# A nanobody against the transcriptional regulator YhcF

The starting design is a 125-residue nanobody (VHH) modelled against helices, a strand and adjoining loops of YhcF, a GntR-family DNA-binding regulator from Bacteroidota.

Target sequence: MLFTSDKAIYLQIKELVMEKILLEEWLPDTKLPSVRDFGAEIEVNPNTVMRAYDILQQDQIIYNKRGVGFFVSPEARALAQQEKKKEFIETELPTFFKTMHLLKMEINEIINLYNDYKS

Starting binder: EVQLLESGGGEVQPGGSLRLSCAASGFTVSTSRMSWYRQAPGKQREWVSTIFPNGRTFYAESVKGRFTISRDNAKNTLYLQMSSLRAEDTAVYYCAKLETTRGPGGRIEGSFFYWGQGTLVTVKP

Computed backbone of the complex, before any changes:
């Protein structure tokens, strides 16, 4: 995975975990890699991975079975979808609409473009 | 002592409806993360639905639009309203409570499930 410099590494690890859940690469009630193993896989300090796992646990995306490890919450995919949708609506969509307004683009044009994209 | 007792299971024709109940004691349903799971013969137990203390609800894709989780705070009871039932919905349905434990300083130390005994739902082929 490629990390960028514009965001803390532990937040990028959180996003990576959420992406794996959204893509159904990591399934509900299955075990995540240990902090050590995941750190080795993505070449990150285990303490940084643990910080990401702590936030994911607080957000109920994952849960911990003491002495066993971390697991994907059953609700994780739906929770991750809602967080990603909220972020998109609040941070990207306003800029997108502003550009559409400046260019006098109509909403039907976007509907057609989206339908072409998903085909 | 935390106790969960499911009821409302039975036999139903395809397309039919059932309402499952989970009577809870030893804790308050409305302030707890409550879930339904099911286990079909020969399969692993799978998640069906969750309701959070704030009232938000979540569903597995296989039941979305057909099942509704709810609760009655006065009766301290969790419900699963099932409609448009299919043969693949045949399973033992379990009520579950996920409890999070915290150590000194409030840090999450772990979580574990309390399970009911289950109630059998059979959708005839």
């Amino acid at each position: 995975m490629l990390f960028t410099s514009d965001k803390a590494i532990y937040l990028q690890i959180k996003e990576l975990v959420m992406e794996k859940i959204l893509l159904e690469e990591w399934l509900p009630d299955t075990k995540l890699p240990s902090v050590r193993d995941f750190g080795a896989e993505i070449e990150v300090n285990p303490n940084t991975v643990m910080r990401a796992y702590d936030i994911l646990q607080q957000d109920q995306i994952i849960y911990n079975k003491r002495g066993v490890g971390f697991f994907v919450s059953p609700e994780a995919r739906a929770l991750a979808q809602q967080e990603k949708k909220k972020e998109f609506i609040e941070t990207e969509l306003p800029t997108f609409f502003k550009t559409m307004h400046l260019l006098k683009m109509e909403i039907n044009e976007i509907i057609n473009l989206y339908n072409d994209y998903k085909s | 002592e935390v106790q969960l007792l499911e009821s409302g299971g039975g036999e139903v024709q395809p397309g039919g409806s059932l309402r499952l109940s989970c009577a809870a004691s030893g804790f308050t349903v409305s302030t707890s993360r409550m879930s339904w799971y099911r286990q079909a013969p020969g399969k692993q137990r799978e998640w069906v639905s969750t309701i959070f203390p704030n009232g938000r609800t979540f569903y597995a894709e296989s039941v979305k639009g057909r099942f509704t989780i709810s609760r009655d705070n006065a009766k301290n009871t969790l419900y699963l309203q099932m409609s448009s039932l299919r043969a693949e919905d045949t399973a033992v349905y379990y009520c579950a409570k996920l409890e999070t434990t915290r150590g000194p300083g409030g840090r999450i130390e772990g979580s574990f499930f309390y399970w009911g005994q289950g109630t059998l739902v059979t959708v005839k082929p």

Numbering runs sequentially along each chain and follows no antibody scheme. The binder's Arg33, Trp47, Thr50, Phe52 and Phe58 gather around target Glu75, on a helix. Its CDR3 loop lies along target Tyr63, Asn64 and Arg66 and reaches Asp54 and Gln57 on another target helix.

All structures and effects of edits are inferred from prediction, not measured. Each mutant is made from, and compared with, the best design so far, called the reference.

## Around target Glu75 and along CDR3

The first mutant changes Thr50 to Val and Gly110 to Thr. In CDR2, Thr50 hydrogen-bonds to and rests against target Glu75; in CDR3, Gly110 grazes target Asn64 and Arg66. The predicted outcome for engagement of the target is a large loss. No reliable pose emerges. Valine has threonine's shape without its hydroxyl, so the missing hydrogen bond is a plausible cause, though either edit could be responsible.

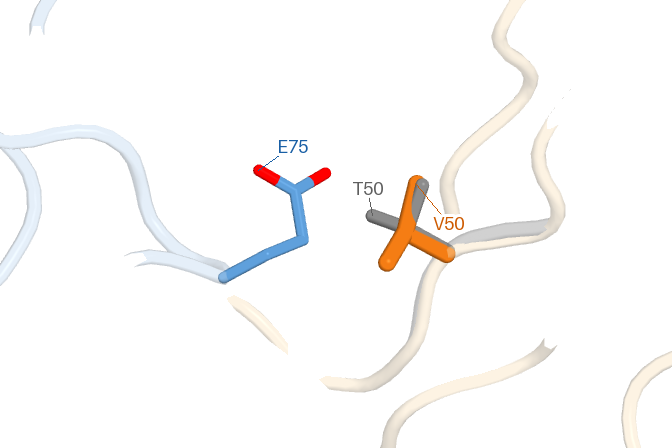
Thr50 to Val, overlaid on the reference pose, with the old side chain gray, the new one orange and target Glu75 blue. Only one of the repeated predictions is pictured each time, with dashes for its possible hydrogen bonds; a bond that most other predictions lack is treated as absent in the text.

Thr50 to Lys is paired with Arg56 to Leu, replacing the CDR2 side chains that hydrogen-bond to target Glu75 and Gln82, respectively. On evaluation, the pair badly hurts predicted binding. The binder cannot be placed with confidence. Lysine complements glutamate in charge, but may be too long for this spot.

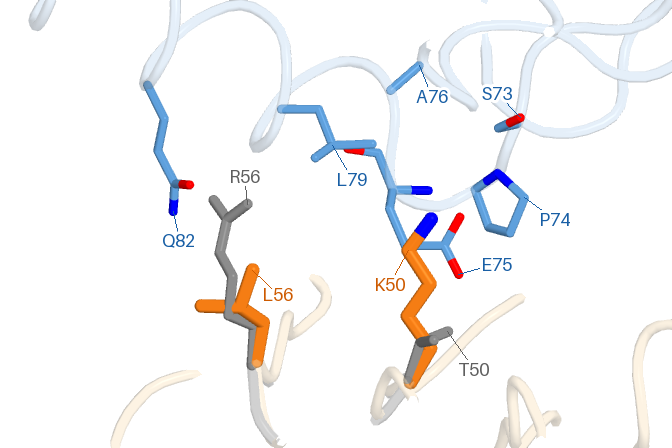
Thr50 to Lys and Arg56 to Leu, overlaid on the reference pose near target Glu75, Leu79 and Gln82.

Arg33 to Gly comes with Phe58 to Ile. Arg33, in CDR1, forms a salt bridge with target Glu75, while Phe58, in CDR2, covers target Glu75, Ala78, Leu79 and Gln82. Next to the reference, this mutant is predicted to bind far worse. Its placement is uncertain. Losing the charge partner of target Glu75 is a likely cost, but the two edits cannot be separated.

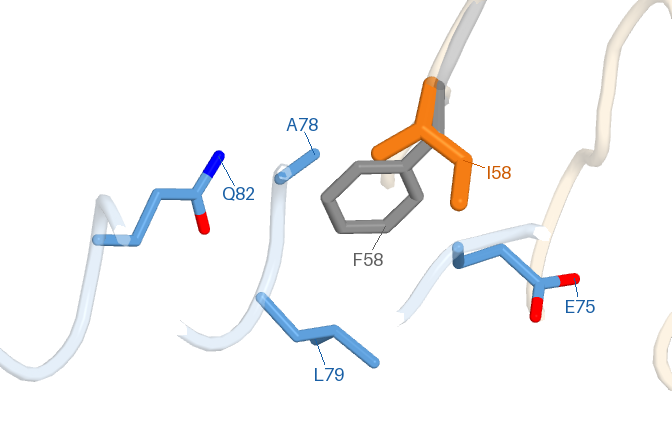
Phe58 to Ile, overlaid on the reference pose beside target Glu75, Ala78, Leu79 and Gln82.

Thr101 to Ser trims a CDR3 residue with no consistent target contact. The computed verdict is neutral, and the edit is not kept. Serine only brushes target Arg66, suggesting that the lost methyl group matters little.

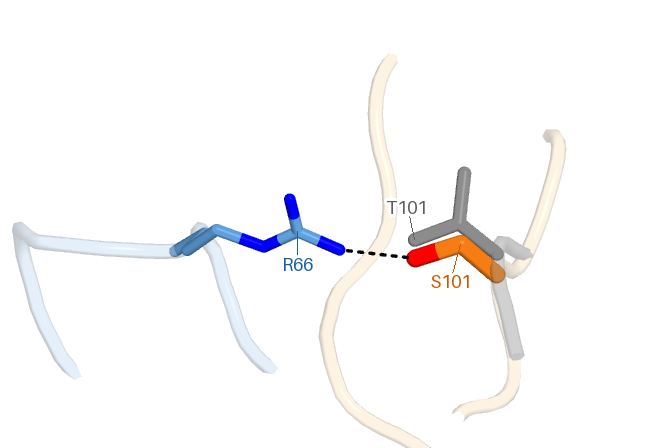
Thr101 to Ser, with target Arg66.

Thr50 to Met and Arg107 to Leu replace the hydroxyl that bonds to target Glu75 and the CDR3 charge that pairs with target Asp54. Swap them in and the binder is expected to be far weaker. No dependable pose is found. Neither hydrophobic replacement offers a carboxylate a good partner, so both may contribute.

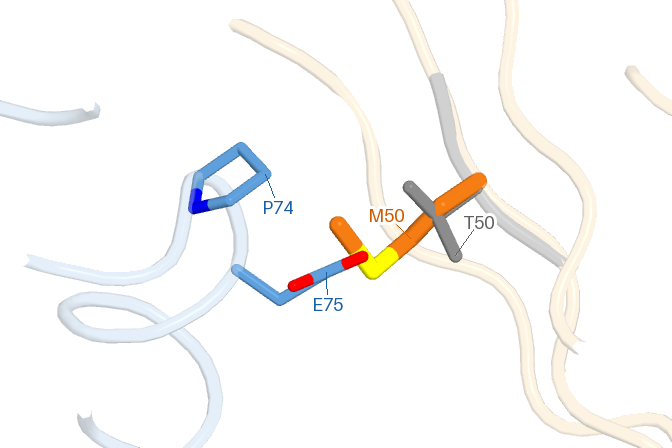
Thr50 to Met, overlaid on the reference pose near target Pro74 and Glu75.

## Target Gln82 and the stretch from Tyr63 to Arg66

The next mutant combines Arg56 to Asn with Leu98 to Phe. Arg56 hydrogen-bonds to target Gln82, whereas Leu98, in CDR3, has no regular partner on the target. The outcome for modelled engagement is an improvement, and both edits enter the reference. Phe98 now lies against target Tyr63, Asn56 scarcely reaches target Gln82, and the binder's framework Tyr37 loses its hydrogen bond to target Asp29. The new aromatic packing may outweigh these losses, although neither edit is tested alone.

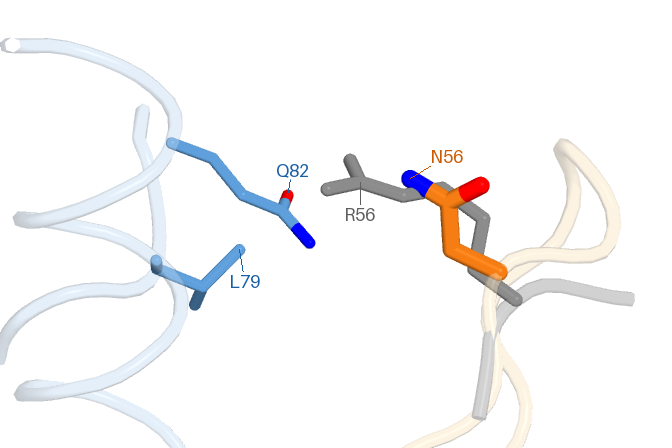
Arg56 to Asn, with target Leu79 and Gln82.

Gly110 to Glu adds an acidic side chain where the binder only skims target Asn64 and Arg66. The edit neither helps nor hurts predicted binding appreciably, so glycine stays. Glu110 does lean on target Arg66 and form a salt bridge with it; perhaps the cost of stripping water from the charges cancels the benefit.

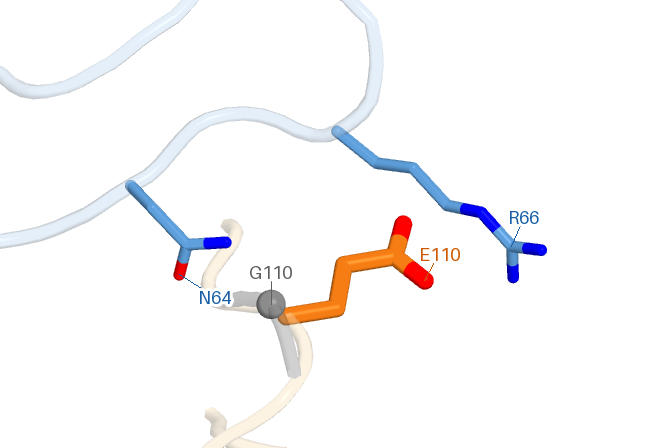
Gly110 to Glu, with target Asn64 and Arg66.

Thr50 to Lys is now combined with Asn56 to Gln. Thr50 hydrogen-bonds to target Glu75, and Asn56 lightly touches target Gln82. Compared with the reference, the mutant is expected to bind far worse. It has no trustworthy pose. Lys50 has now fared poorly with two different companions, which points toward position 50 as the cause.

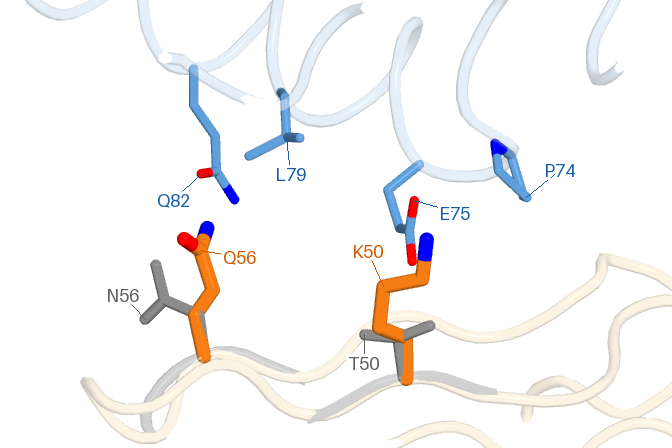
Thr50 to Lys and Asn56 to Gln, overlaid on the reference pose near target Pro74, Glu75, Leu79 and Gln82.

Thr50 to His and Ile108 to Gln alter the same partner of target Glu75 and a CDR3 residue resting on target Gln57. The predicted verdict is a heavy loss. The new contacts are unresolved. A histidine ring may crowd the space that threonine fills, though Gln108 could share the blame.

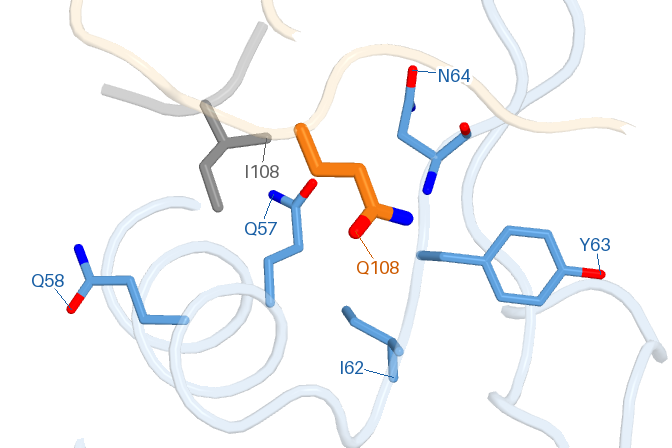
Ile108 to Gln, with target Gln57, Gln58, Ile62, Tyr63 and Asn64.

Glu109 to Tyr accompanies Ser111 to Gly. Both original residues hydrogen-bond through their backbones to target Asn64, and Glu109 also forms a salt bridge with target Arg66. With these swaps, the binder ends up much weaker in prediction. No convincing complex results. Tyrosine cannot keep the salt bridge, and flexible glycine may loosen the backbone pairing; either could explain the loss.

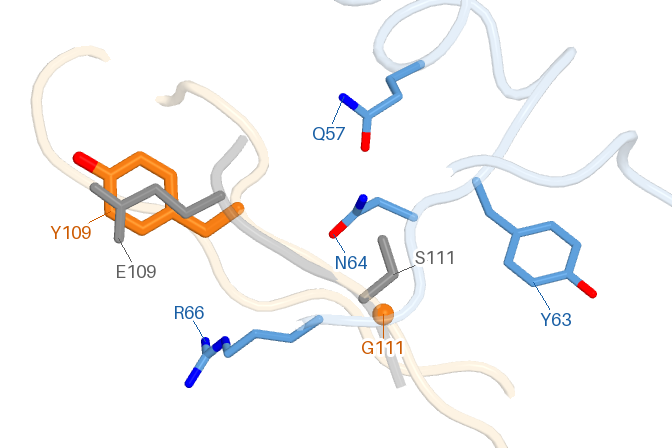
Ser111 to Gly and Glu109 to Tyr, with target Gln57, Tyr63, Asn64 and Arg66.

## The target helix from Glu75 to Gln82

Ser35 to Asp changes a CDR1 residue in marginal contact with target Glu75. The computed outcome for engagement is a large loss. The pose is uncertain, but this single edit suggests a simple reason: it brings a negative charge close to the target's carboxylate. Even a position that makes little contact can restrict the choice of side chain.

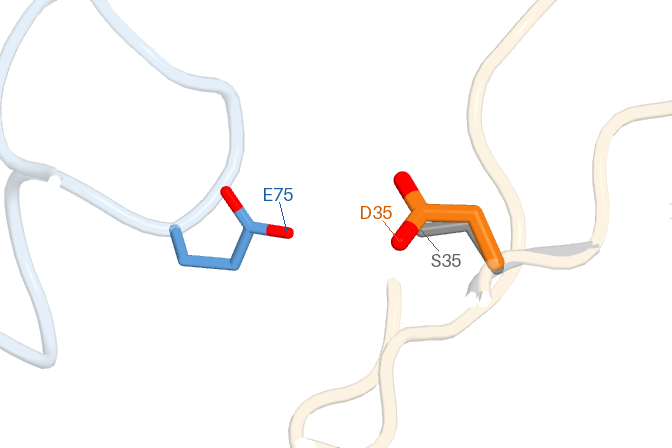
Ser35 to Asp, overlaid on the reference pose beside target Glu75.

Phe58 to Val shrinks the side chain lying across target Glu75, Ala78, Leu79 and Gln82. The edit helps predicted binding and joins the reference. Val58 keeps that packing except at target Gln82, which now hydrogen-bonds to binder Asn56 and the backbone of binder Thr57. Binder Phe52 also gains contact with target Leu79. The smaller residue probably lets CDR2 settle more closely against the helix.

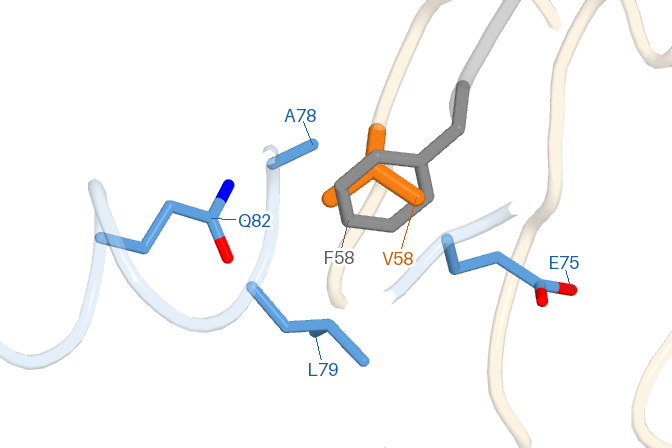
Phe58 to Val, with target Glu75, Ala78, Leu79 and Gln82.

Val58 to Gln is made together with Gly110 to Arg. Val58 sits against target Glu75, Ala78 and Leu79, and Gly110 just reaches target Asn64 and Arg66. Beside the reference, this mutant is modelled as binding far worse. Its contacts cannot be assigned. A polar amide may suit the hydrophobic patch poorly, or the new arginine may repel target Arg66.

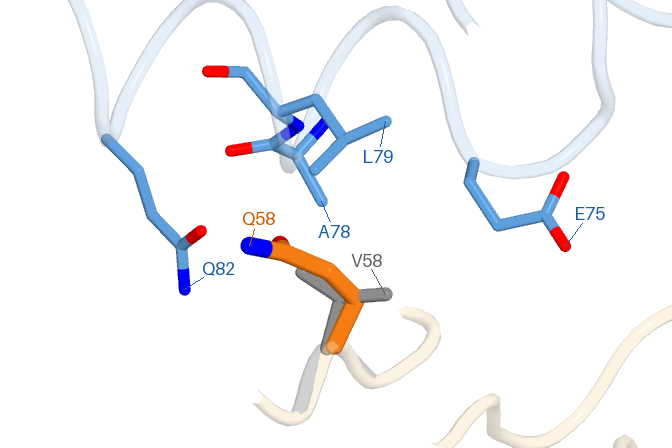
Val58 to Gln, overlaid on the reference pose beside target Glu75, Ala78, Leu79 and Gln82.

## Backbone contacts and their neighbors in CDR2 and CDR3

Thr57 to Ser is coupled with Ile108 to Thr. The backbone of Thr57 hydrogen-bonds to target Gln82, and Ile108 presses on target Gln57. The verdict on predicted binding is neutral, and neither edit is retained. Ser57 preserves the backbone bond, while Thr108 makes only glancing contact with target Gln57 and Asn64. Isoleucine's packing therefore seems dispensable.

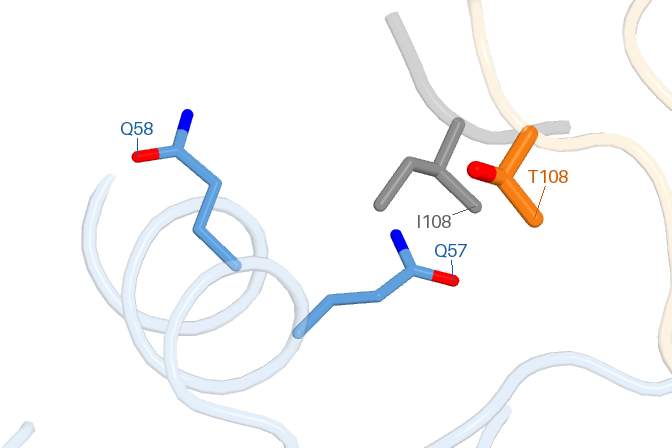
Ile108 to Thr, with target Gln57 and Gln58.

Ser111 to Ala changes a residue that, in this reference, bonds to the backbone of target Asn64 through both its backbone and its hydroxyl. Swap in alanine and the binder is expected to bind much like the reference, which stays. Ala111 keeps the backbone pairing and meets target Tyr63, while binder Thr101 gains a hydrogen bond to target Arg66. The hydroxyl appears either minor or compensated for.

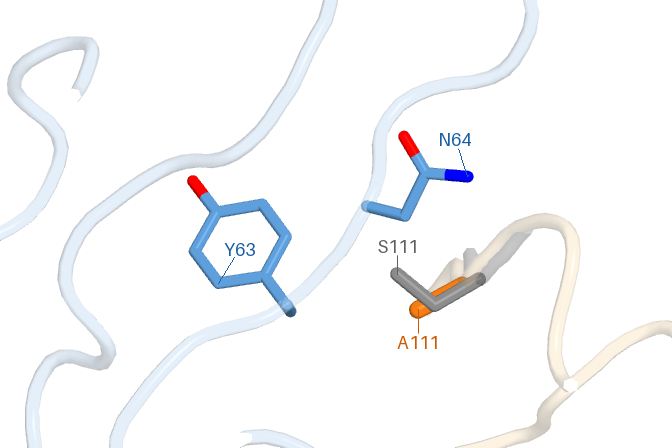
Ser111 to Ala, with target Tyr63 and Asn64.

Thr57 to Trp puts a large ring on the residue whose backbone bonds to target Gln82. The predicted outcome for engagement is essentially no change, so threonine remains. The bond persists, as it does with serine, suggesting that this side chain points away from the target.

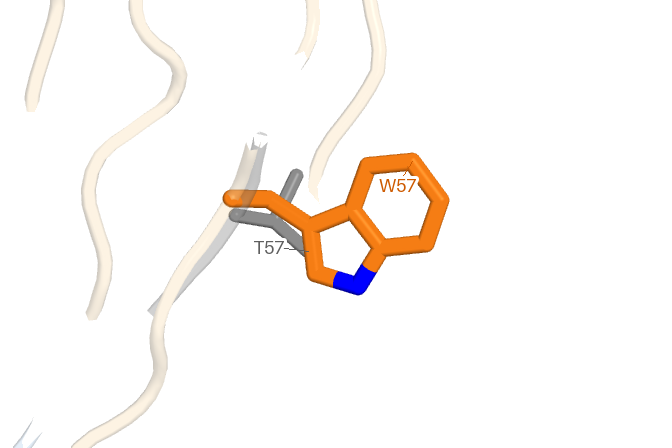
Thr57 to Trp, with no target residue near enough to draw.

Arg102 to Glu and Gly110 to Asn both fall in CDR3. Arg102 has no persistent target contact, and Gly110 brushes target Asn64 and Arg66. Evaluated together, the edits help predicted binding, and both are kept. Asn110 rests against target Arg66 and hydrogen-bonds to its backbone, and binder Ser111 regains packing with target Tyr63. That hydrogen bond may anchor the loop in a way the Glu110 salt bridge does not. Glu102 finds no steady partner, but its charge reversal could act at a distance, so the credit cannot be divided.

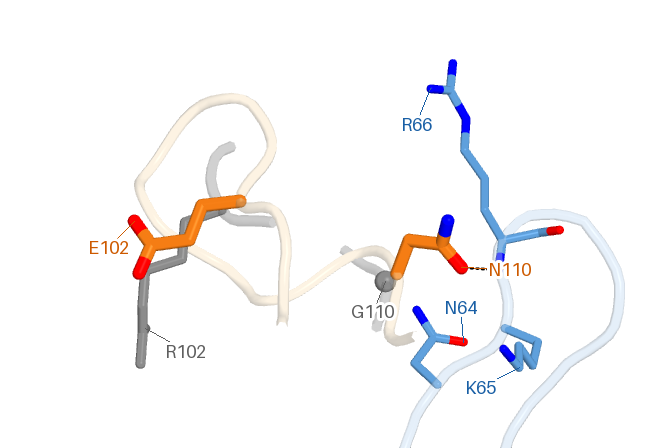
Gly110 to Asn and Arg102 to Glu, with target Asn64, Lys65 and Arg66.

## The whole interface

The best design carries Arg56 to Asn, Phe58 to Val, Leu98 to Phe, Arg102 to Glu and Gly110 to Asn. It is predicted to bind far better than the start, with moderate confidence in the modelled interface.

Its sequence is: EVQLLESGGGEVQPGGSLRLSCAASGFTVSTSRMSWYRQAPGKQREWVSTIFPNGNTVYAESVKGRFTISRDNAKNTLYLQMSSLRAEDTAVYYCAKFETTEGPGGRIENSFFYWGQGTLVTVKP

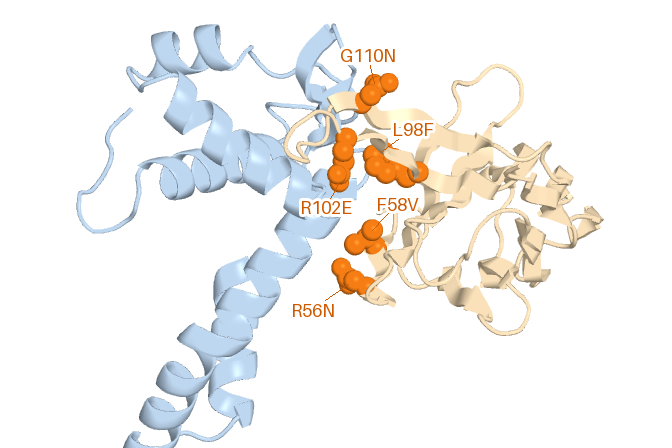
The whole final complex, with the target pale blue, the binder pale orange and side chains that differ from the start as orange spheres.

The predictions favor a binder that surrounds target Glu75 with a positive Arg33, a small hydroxyl-bearing Thr50 and the aromatic Trp47 and Phe52. They argue against an acid at binder position 35 and against replacing Thr50: every mutant lacking it fares far worse, although each carries a second edit. At binder position 58, compact, hydrophobic valine is preferred to phenylalanine against target Ala78 and Leu79, the only gain traced to a single edit.

In CDR3, the favored design pairs Arg107 with target Asp54 and Glu109 with target Arg66, and keeps the backbone of residue 111 bonded to target Asn64. Paired edits also support an aromatic ring at binder position 98 and asparagine at 110, while casting doubt on glutamine at 58, arginine at 110 and glycine at 111. Binder positions 57 and 101 tolerate the substitutions tried, but offer no predicted gain from them.